How does a small helical protein hold on to a surface that mixes positive charge with greasy patches? Charged groups give up water when buried and need partners in return, while nonpolar groups need a close fit. That is the problem at this site on Endonuclease V from Caudoviricetes, and our binder is a 63-residue minibinder.

Target sequence: MTRINTVHPSDLTDQWLLAEWRELPRIVNELEKHPQRFNIKKIPKQFTLNTGHVTFFRDKLLFLAKRHRELKRELRRRNIKHDRRIKVELHYLQSHIKMFACNDWEPKQEDHSILIERLQERFDLRKKAYHLTEDGDKAIINCEHSFNQYLNNKLAKYF

Starting binder: QSEESREDTREILEEYLADLIRGAAAGKLSREEMIEALEQLLEQAKDFPRLARIVREILEALR

Structure prediction before any mutation:
Amino acid sequence: MTRINTVHPSDLTDQWLLAEWRELPRIVNELEKHPQRFNIKKIPKQFTLNTGHVTFFRDKLLFLAKRHRELKRELRRRNIKHDRRIKVELHYLQSHIKMFACNDWEPKQEDHSILIERLQERFDLRKKAYHLTEDGDKAIINCEHSFNQYLNNKLAKYF
Amino acid sequence: QSEESREDTREILEEYLADLIRGAAAGKLSREEMIEALEQLLEQAKDFPRLARIVREILEALR
């Protein structure tokens, strides 16, 4: 499942950062492979994490391209190995998609709240610990206390 | 927005402009489609004066 997070890449755990890096290009690649999936009239008005999530981003390609670059910079800052072959390339898209889909997007507070609640749920259902790398040091996020510290340090500013 | 995010935006919009020009030269965009796309691009380029000026000059040449 492809998920685009709303919070800045620097505020994601290592695992969520790398996952989004891998998944974000799927939205653009599917438009290249299946251009008939683009329909400007069927773009949802509201961000969701369920039905309509991927479709919501189909006309926000400027946002996606910028975010993919920011995700890469953050992976580099943390010295996290990642597949360098993965790219977001808009020039392969059909002209009518490029003409109408190159839009930015700014998440609202309610969008951040939706995302952060889901991140809590994923943490609660975790099978392995998460990590946050800062300045070469890994903070282990493996219990309620360490997750609450992570929330307070990185995510609370979005409320 | 961070300075990095602003620079990313400028680079992406410049690549997009170049791609529109190539599409028009290849006959993949009509004159009217090119004008509409450039007007949309101009809205995205408001914070980038040099890019906005280039887009306006192309629009004037097409109109």

Every structure and outcome here comes from computational prediction, and none has been tested by experiment.

In the starting model, the binder's first helix lays E4, D8, E11 and E15 against target arginines, with I12 beside target L62 and A65. Its second helix rests on target M99. A script picks the mutations, always in the binder, and each trial is built on and compared with the template, meaning the best design so far.

Trial 1. Real talk, are E15R and A37R together bad news for binding?

Prediction: Yes, binding suffers badly, and the model finds no reliable pose. In the template, E15 on the first helix forms a salt bridge with target R69, and A37 on the second lies against target M99. Arginine could bring repulsion to the former and crowding to the latter, and either might be responsible.

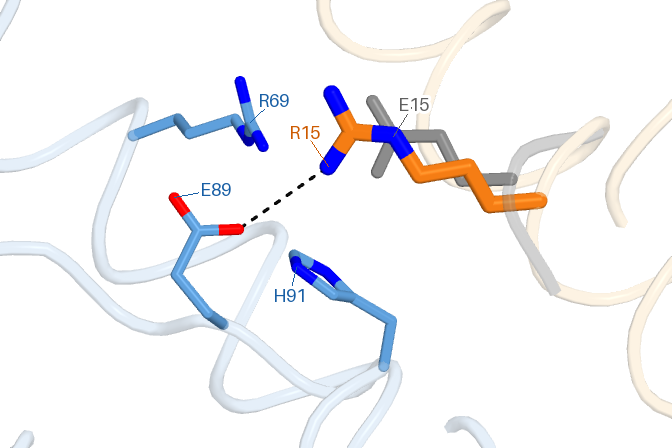
E15R near target R69, E89 and H91, with the old side chain gray, the new one orange and target residues blue. In every panel, a dashed line is a polar contact in that particular model; the text counts only contacts that most of the models share.

Trial 2. Would you estimate that I12W improves, impairs or maintains binding?

Prediction: It likely impairs binding severely. I12 nestles among target L62, A65, K66 and R69, whereas the tryptophan variant has no convincing placement. The large ring probably cannot fit the space that isoleucine fills.

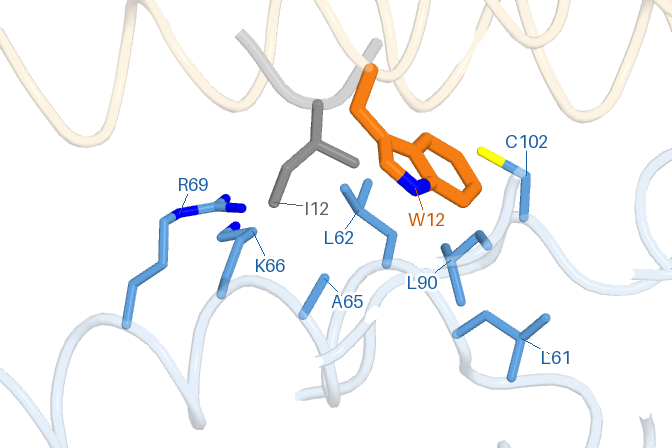
I12W amid target L62, A65, K66 and R69.

Trial 3. Are E4Q and Q44N expected to enhance or reduce affinity?

Prediction: Neither, as affinity stays about level. Q4 still leans on target R73 but gives up the salt bridges to target R73 and R77, along with an unfavorable closeness to target E70. On the second helix, Q44 only grazes the target, while N44 hydrogen-bonds to its C102 backbone. Gains and losses may cancel, and the template stays.

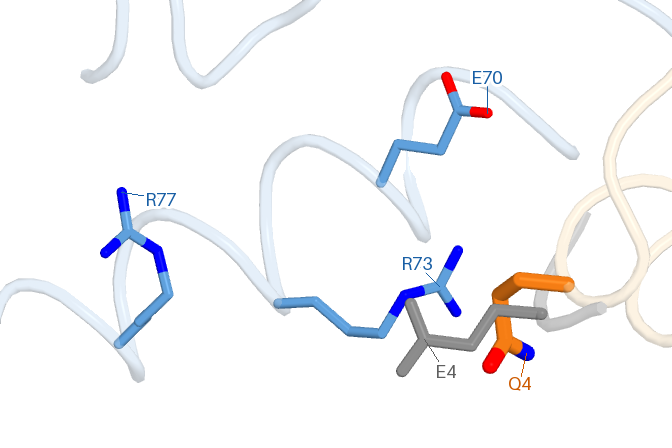
E4Q beside target E70, R73 and R77.

Trial 4. Do I12N and E33D spell trouble for binding?

Prediction: Yes, serious trouble, and no dependable pose emerges. Asparagine puts a polar amide into I12's largely nonpolar seat, and aspartate shortens the second-helix side chain that rests on target M99. Burying the amide seems costly, though the pair leaves the cause open.

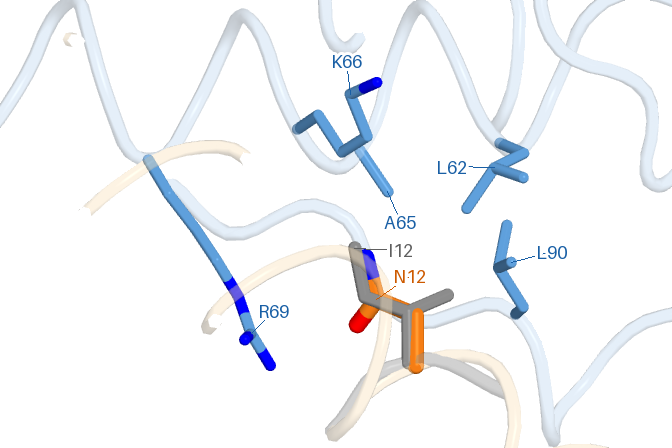
I12N laid onto the template's pose, near target L62, A65, K66 and R69.

Trial 5. What is your estimate for D8W with I12L: improved, impaired or maintained binding?

Prediction: Likely much impaired. The model cannot place this binder with confidence. Tryptophan removes the charge behind D8's salt bridges to target R69 and R73, while leucine keeps position 12 greasy but moves its branch point. We cannot judge leucine separately here.

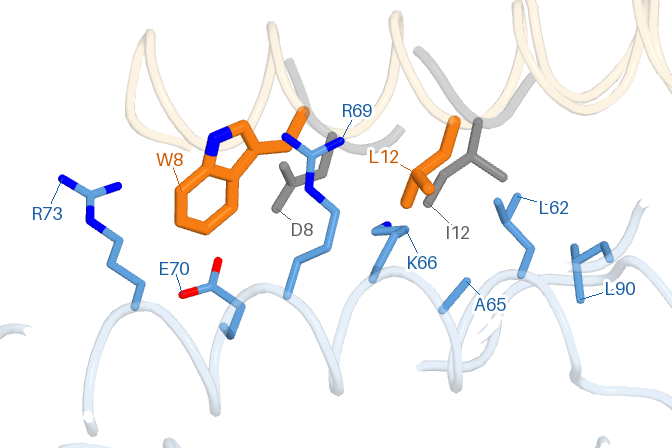
D8W and I12L facing target L62, A65, K66, R69 and R73.

Trial 6. Should we expect Y16L with L41Y to raise or lower affinity?

Prediction: Affinity is expected to rise. Y16, on the first helix, hydrogen-bonds to the target backbone at K98 and M99. Leucine gives that up, keeps the packing on target K98 and adds target C102, so a compact nonpolar group may suit this spot. Neither residue at second-helix position 41 makes steady target contact, though Q44 gains a bond to the target's D104 backbone. The mutations share the credit, and both enter the template.

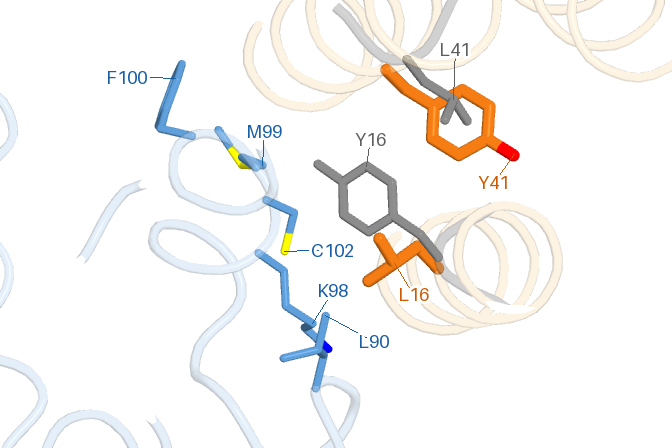
Y16L and L41Y around target L90, K98, M99 and C102.

Trial 7. Honestly, is Q44N bad news for binding?

Prediction: No, it is neutral news. Q44 hydrogen-bonds to target N103 and the D104 backbone. Asparagine keeps both, adds the target's C102 backbone and touches target L62, while binder L29 leaves target S95. Either amide seems to serve this loop, and the template keeps glutamine.

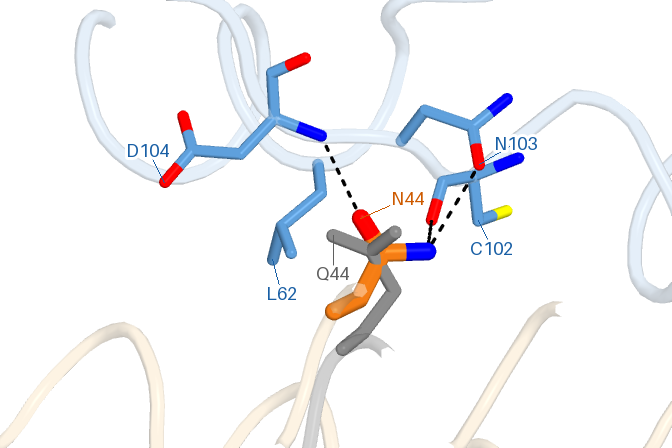
Q44N beside target L62, C102, N103 and D104.

Trial 8. Do E11T and D19E improve, impair or maintain binding?

Prediction: They likely impair it. Threonine scarcely reaches target R69, with which E11 forms a salt bridge, and D8 loses its bridge to that arginine too. Farther along the first helix, E19 keeps D19's contact with target H91 and its bridge to target K98, though it packs less against the lysine. Leaving R69 short of acidic partners is a plausible cause.

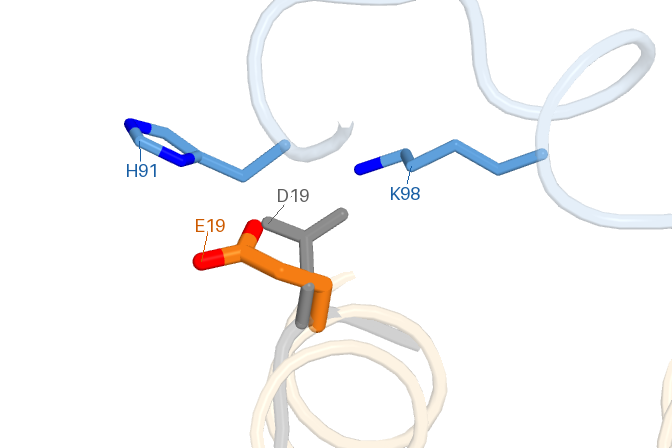
D19E next to target H91 and K98.

Trial 9. Is D8Q expected to be affinity-enhancing or affinity-reducing?

Prediction: Strongly reducing, with no trustworthy pose. Glutamine can hydrogen-bond, but it is longer than aspartate and lacks the charge that pairs with target R69 and R73. Since this mutation comes alone, we can infer that D8 itself matters.

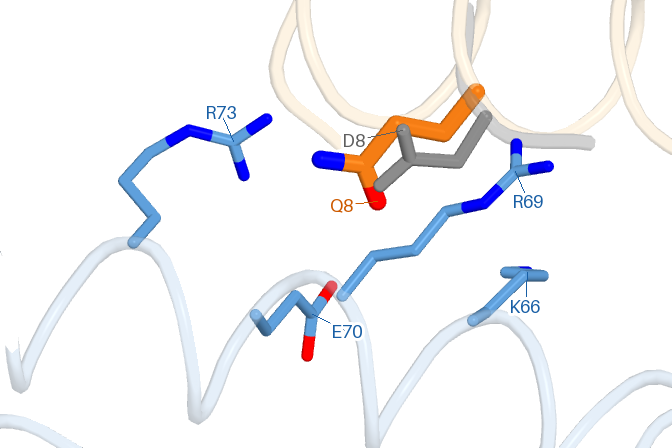
D8Q among target K66, R69, E70 and R73.

Trial 10. Is Q44D bad news for binding?

Prediction: Yes, binding suffers greatly, and the model settles on no clear arrangement. Aspartate is about the size of the tolerated asparagine, so size is an unlikely culprit. It cannot donate hydrogen bonds as an amide does, and it would put negative charge near target D104.

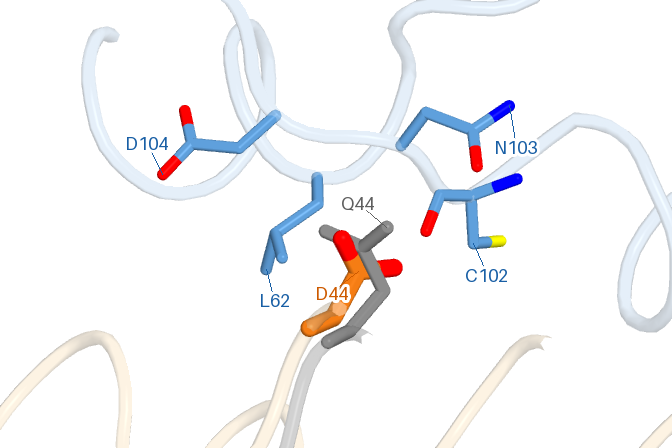
Q44D by target C102, N103 and D104.

Trial 11. Would E4Y with Q44D improve, impair or maintain binding?

Prediction: The pair likely impairs it heavily, leaving the pose uncertain. Tyrosine cannot keep E4's salt bridge to target R73, and aspartate again replaces the amide facing target N103 and D104. Q44D alone does comparable predicted damage, so we learn little about tyrosine.

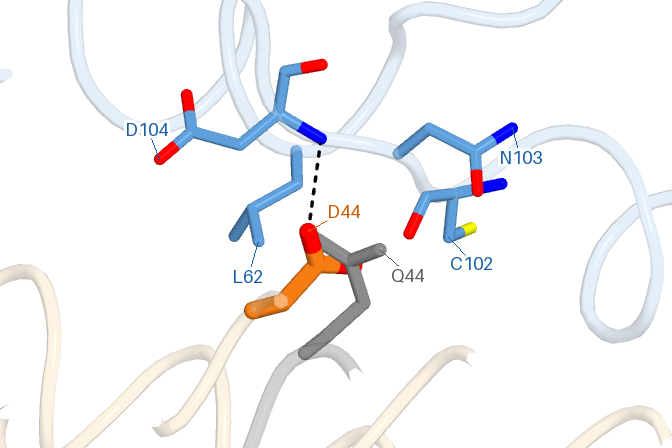
Q44D with target L62, C102, N103 and D104.

Trial 12. Do you expect Q40N to enhance or reduce affinity?

Prediction: It is expected to enhance it. Q40, on the second helix, hydrogen-bonds to target N103, whereas the shorter N40 merely brushes target M99 and F100. Across the interface, binder T9 now packs against target K66. The binder may settle a little differently, but the local contacts do not explain the gain. N40 joins the template.

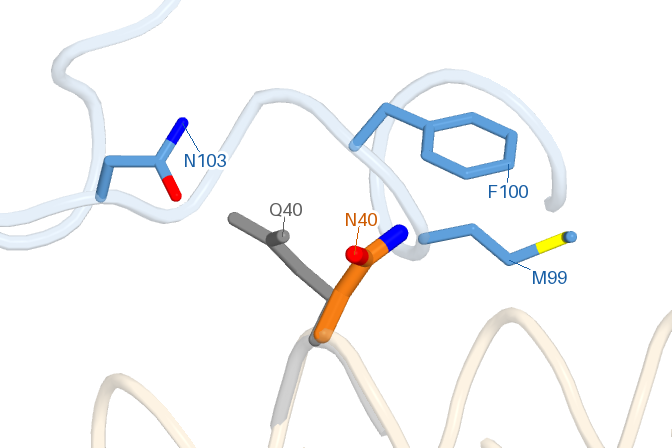
Q40N near target M99, F100 and N103.

Trial 13. Frankly, does D8S hurt binding?

Prediction: Yes, severely, and no credible pose remains. Serine is small and polar but cannot replace the salt bridges to target R69 and R73. With a short neutral residue faring as poorly as a longer one, charge looks like the requirement.

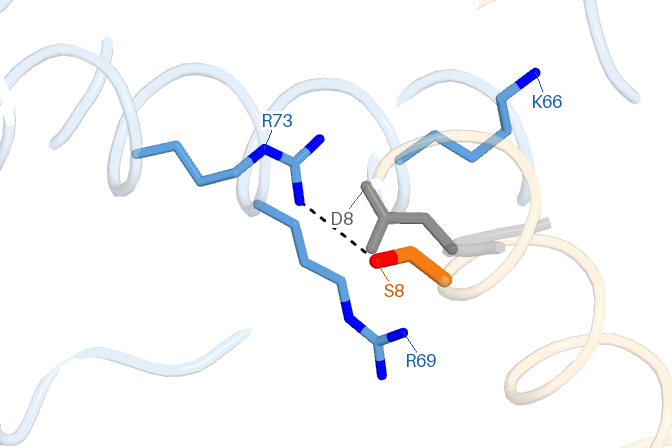
D8S facing target K66, R69 and R73.

Trial 14. How would you call I12V with E33R: binding improved, impaired or maintained?

Prediction: Likely impaired, by a wide margin. Valine keeps target L62, A65 and R69 but no longer reaches K66, while R33 rests on target M99 as E33 does. D8 gains contact with target K66 but loses its R69 bridge, and T9 lets go of K66. An underfilled seat could be responsible, as could extra positive charge against a basic surface.

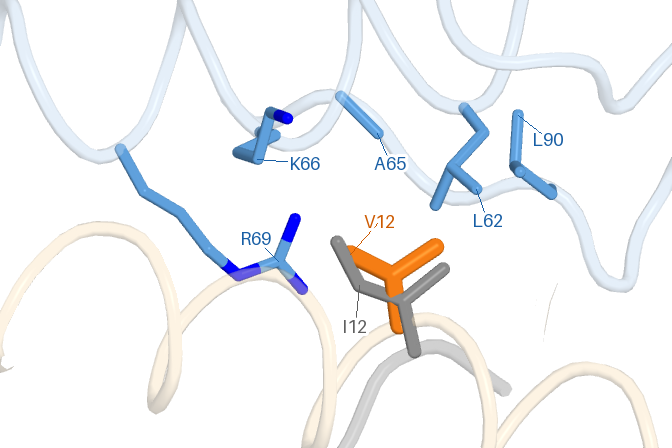
I12V among target L62, A65, K66 and R69.

Trial 15. Are L16W and E33Y expected to strengthen or weaken affinity?

Prediction: They are expected to weaken it. W16 retains target C102 but loses leucine's packing on target K98. Y33 keeps target M99 and adds packing and a backbone hydrogen bond at target S95, while T9 parts from target K66. The ring at 16 may fit poorly, though neither mutation is isolated.

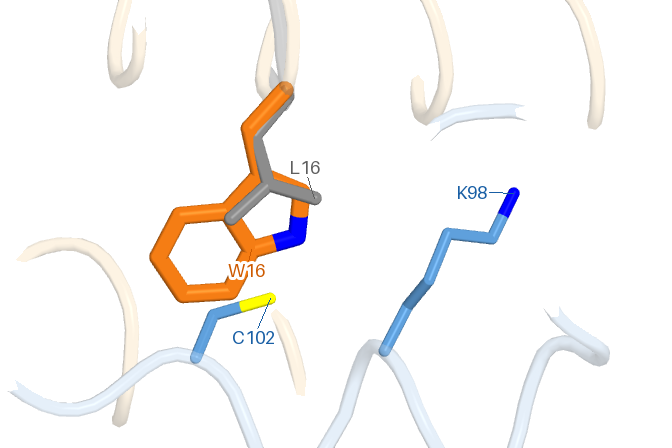
L16W against target K98 and C102.

Trial 16. Real talk, do L16Q and A37L mean bad news for binding?

Prediction: Yes, binding falls steeply. Polar Q16 only skims target L90 and C102, giving up leucine's packing, while the bulkier L37 reaches target K98 as well as M99. Despite new contacts elsewhere, D8's bridge to target R69 and T9's contact with target K66 disappear. Lost nonpolar packing or crowding at 37 could each shift the binder.

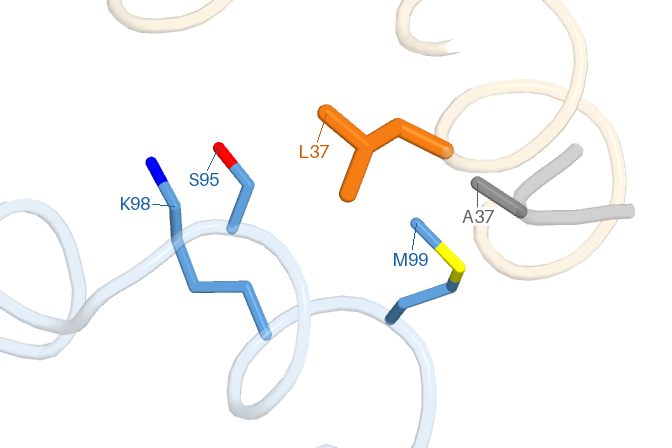
A37L near target S95, K98 and M99.

Trial 17. Do you estimate that E11S with N40A improves, impairs or maintains binding?

Prediction: It likely impairs binding. Serine trades E11's salt bridge with target R69 for a hydrogen bond. Alanine at 40 keeps only a faint touch on target M99, and T9 slips off target K66. As with threonine, a hydroxyl at 11 seems a poor substitute for an acid, though both come with a second mutation.

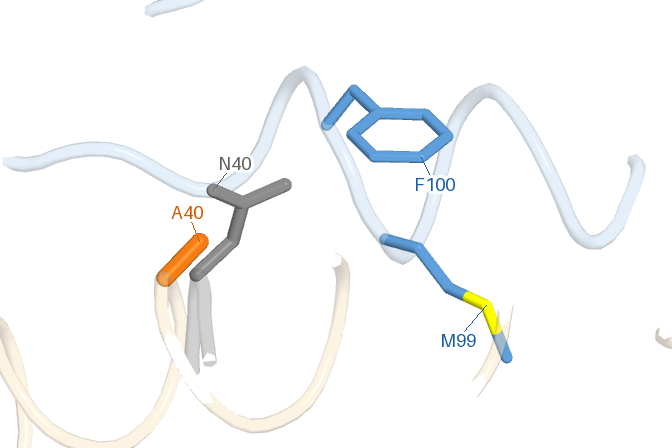
N40A beside target M99 and F100.

Trial 18. Are E36Q and F48L expected to be affinity-enhancing or affinity-reducing?

Prediction: Strongly enhancing. On the second helix, Q36 lies against target F100 just as E36 does, and position 48, in a loop, has no lasting target contact before or after. Elsewhere, S5 and D8 engage target K66 and E15 hydrogen-bonds to target H91, while D19 packs less on target K98. A neutral amide may be cheaper to bury against the ring, or L48 may adjust the fold. Both pass into the template.

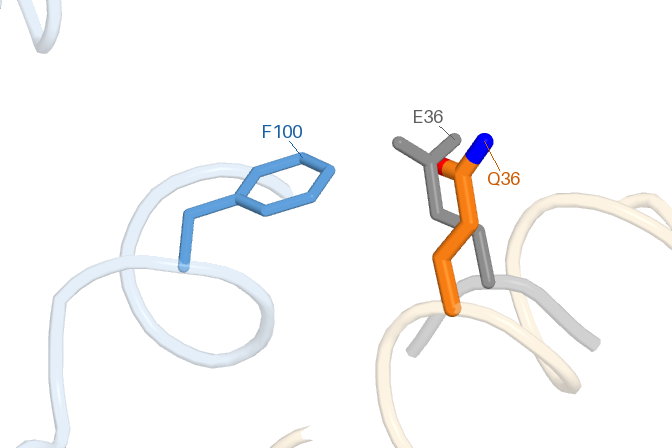
E36Q against target F100.

Trial 19. Do G23W and Q44N spell trouble for binding?

Prediction: Yes, binding suffers. G23, on the first helix, has no steady partner, whereas tryptophan presses on target S95 and K98. N44 keeps glutamine's contacts and adds the target's C102 backbone. However, D8 and T9 stop packing on target K66, and E15 loses its bond to target H91. Since Q44N is neutral on an earlier template, the tryptophan is the likelier cause, perhaps by levering the helix away.

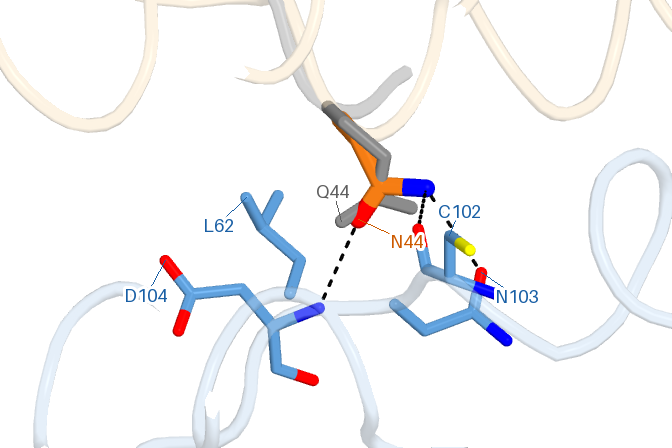
Q44N alongside target L62, C102, N103 and D104.

The best design overall comes from trial 18. It carries Y16L, E36Q, Q40N, L41Y and F48L, has a confidently modelled interface, and is predicted to bind far better than the start.

Final binder: QSEESREDTREILEELLADLIRGAAAGKLSREEMIQALENYLEQAKDLPRLARIVREILEALR

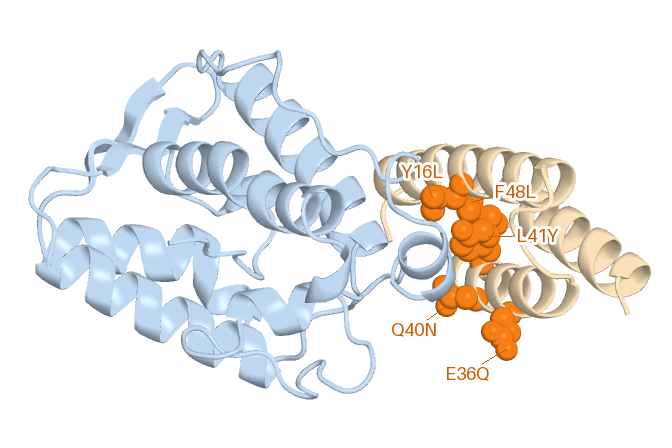
The final complex, with the target pale blue, the binder pale orange and side chains that differ from the start as orange spheres.

So what does this target want? On the binder's first helix, the predictions favor acids facing basic residues: above all D8 for target R69 and R73, supported by E11 for R69 and D19 for K98. E4 looks more negotiable. They favor fitted aliphatic side chains, with I12 against target L62 and A65, and L16 against target L90, K98 and C102. S5 and T9 hold target K66 in the final model, and E15 meets target H91.

On the second helix, the predictions favor neutral amides: Q36 on target F100, N40 toward target N103, and glutamine or asparagine at 44 for the target's N103 and D104. E33 and the small A37 cover target M99, and Y41 reaches the target's K98 backbone in the final model.

They disfavor a neutral residue at 8, aspartate at 44 and tryptophan at 12. Less certainly, because these come in pairs, they disfavor other replacements at 12, added arginines, polar or bulky groups at 16, and extra bulk at 23 or 37.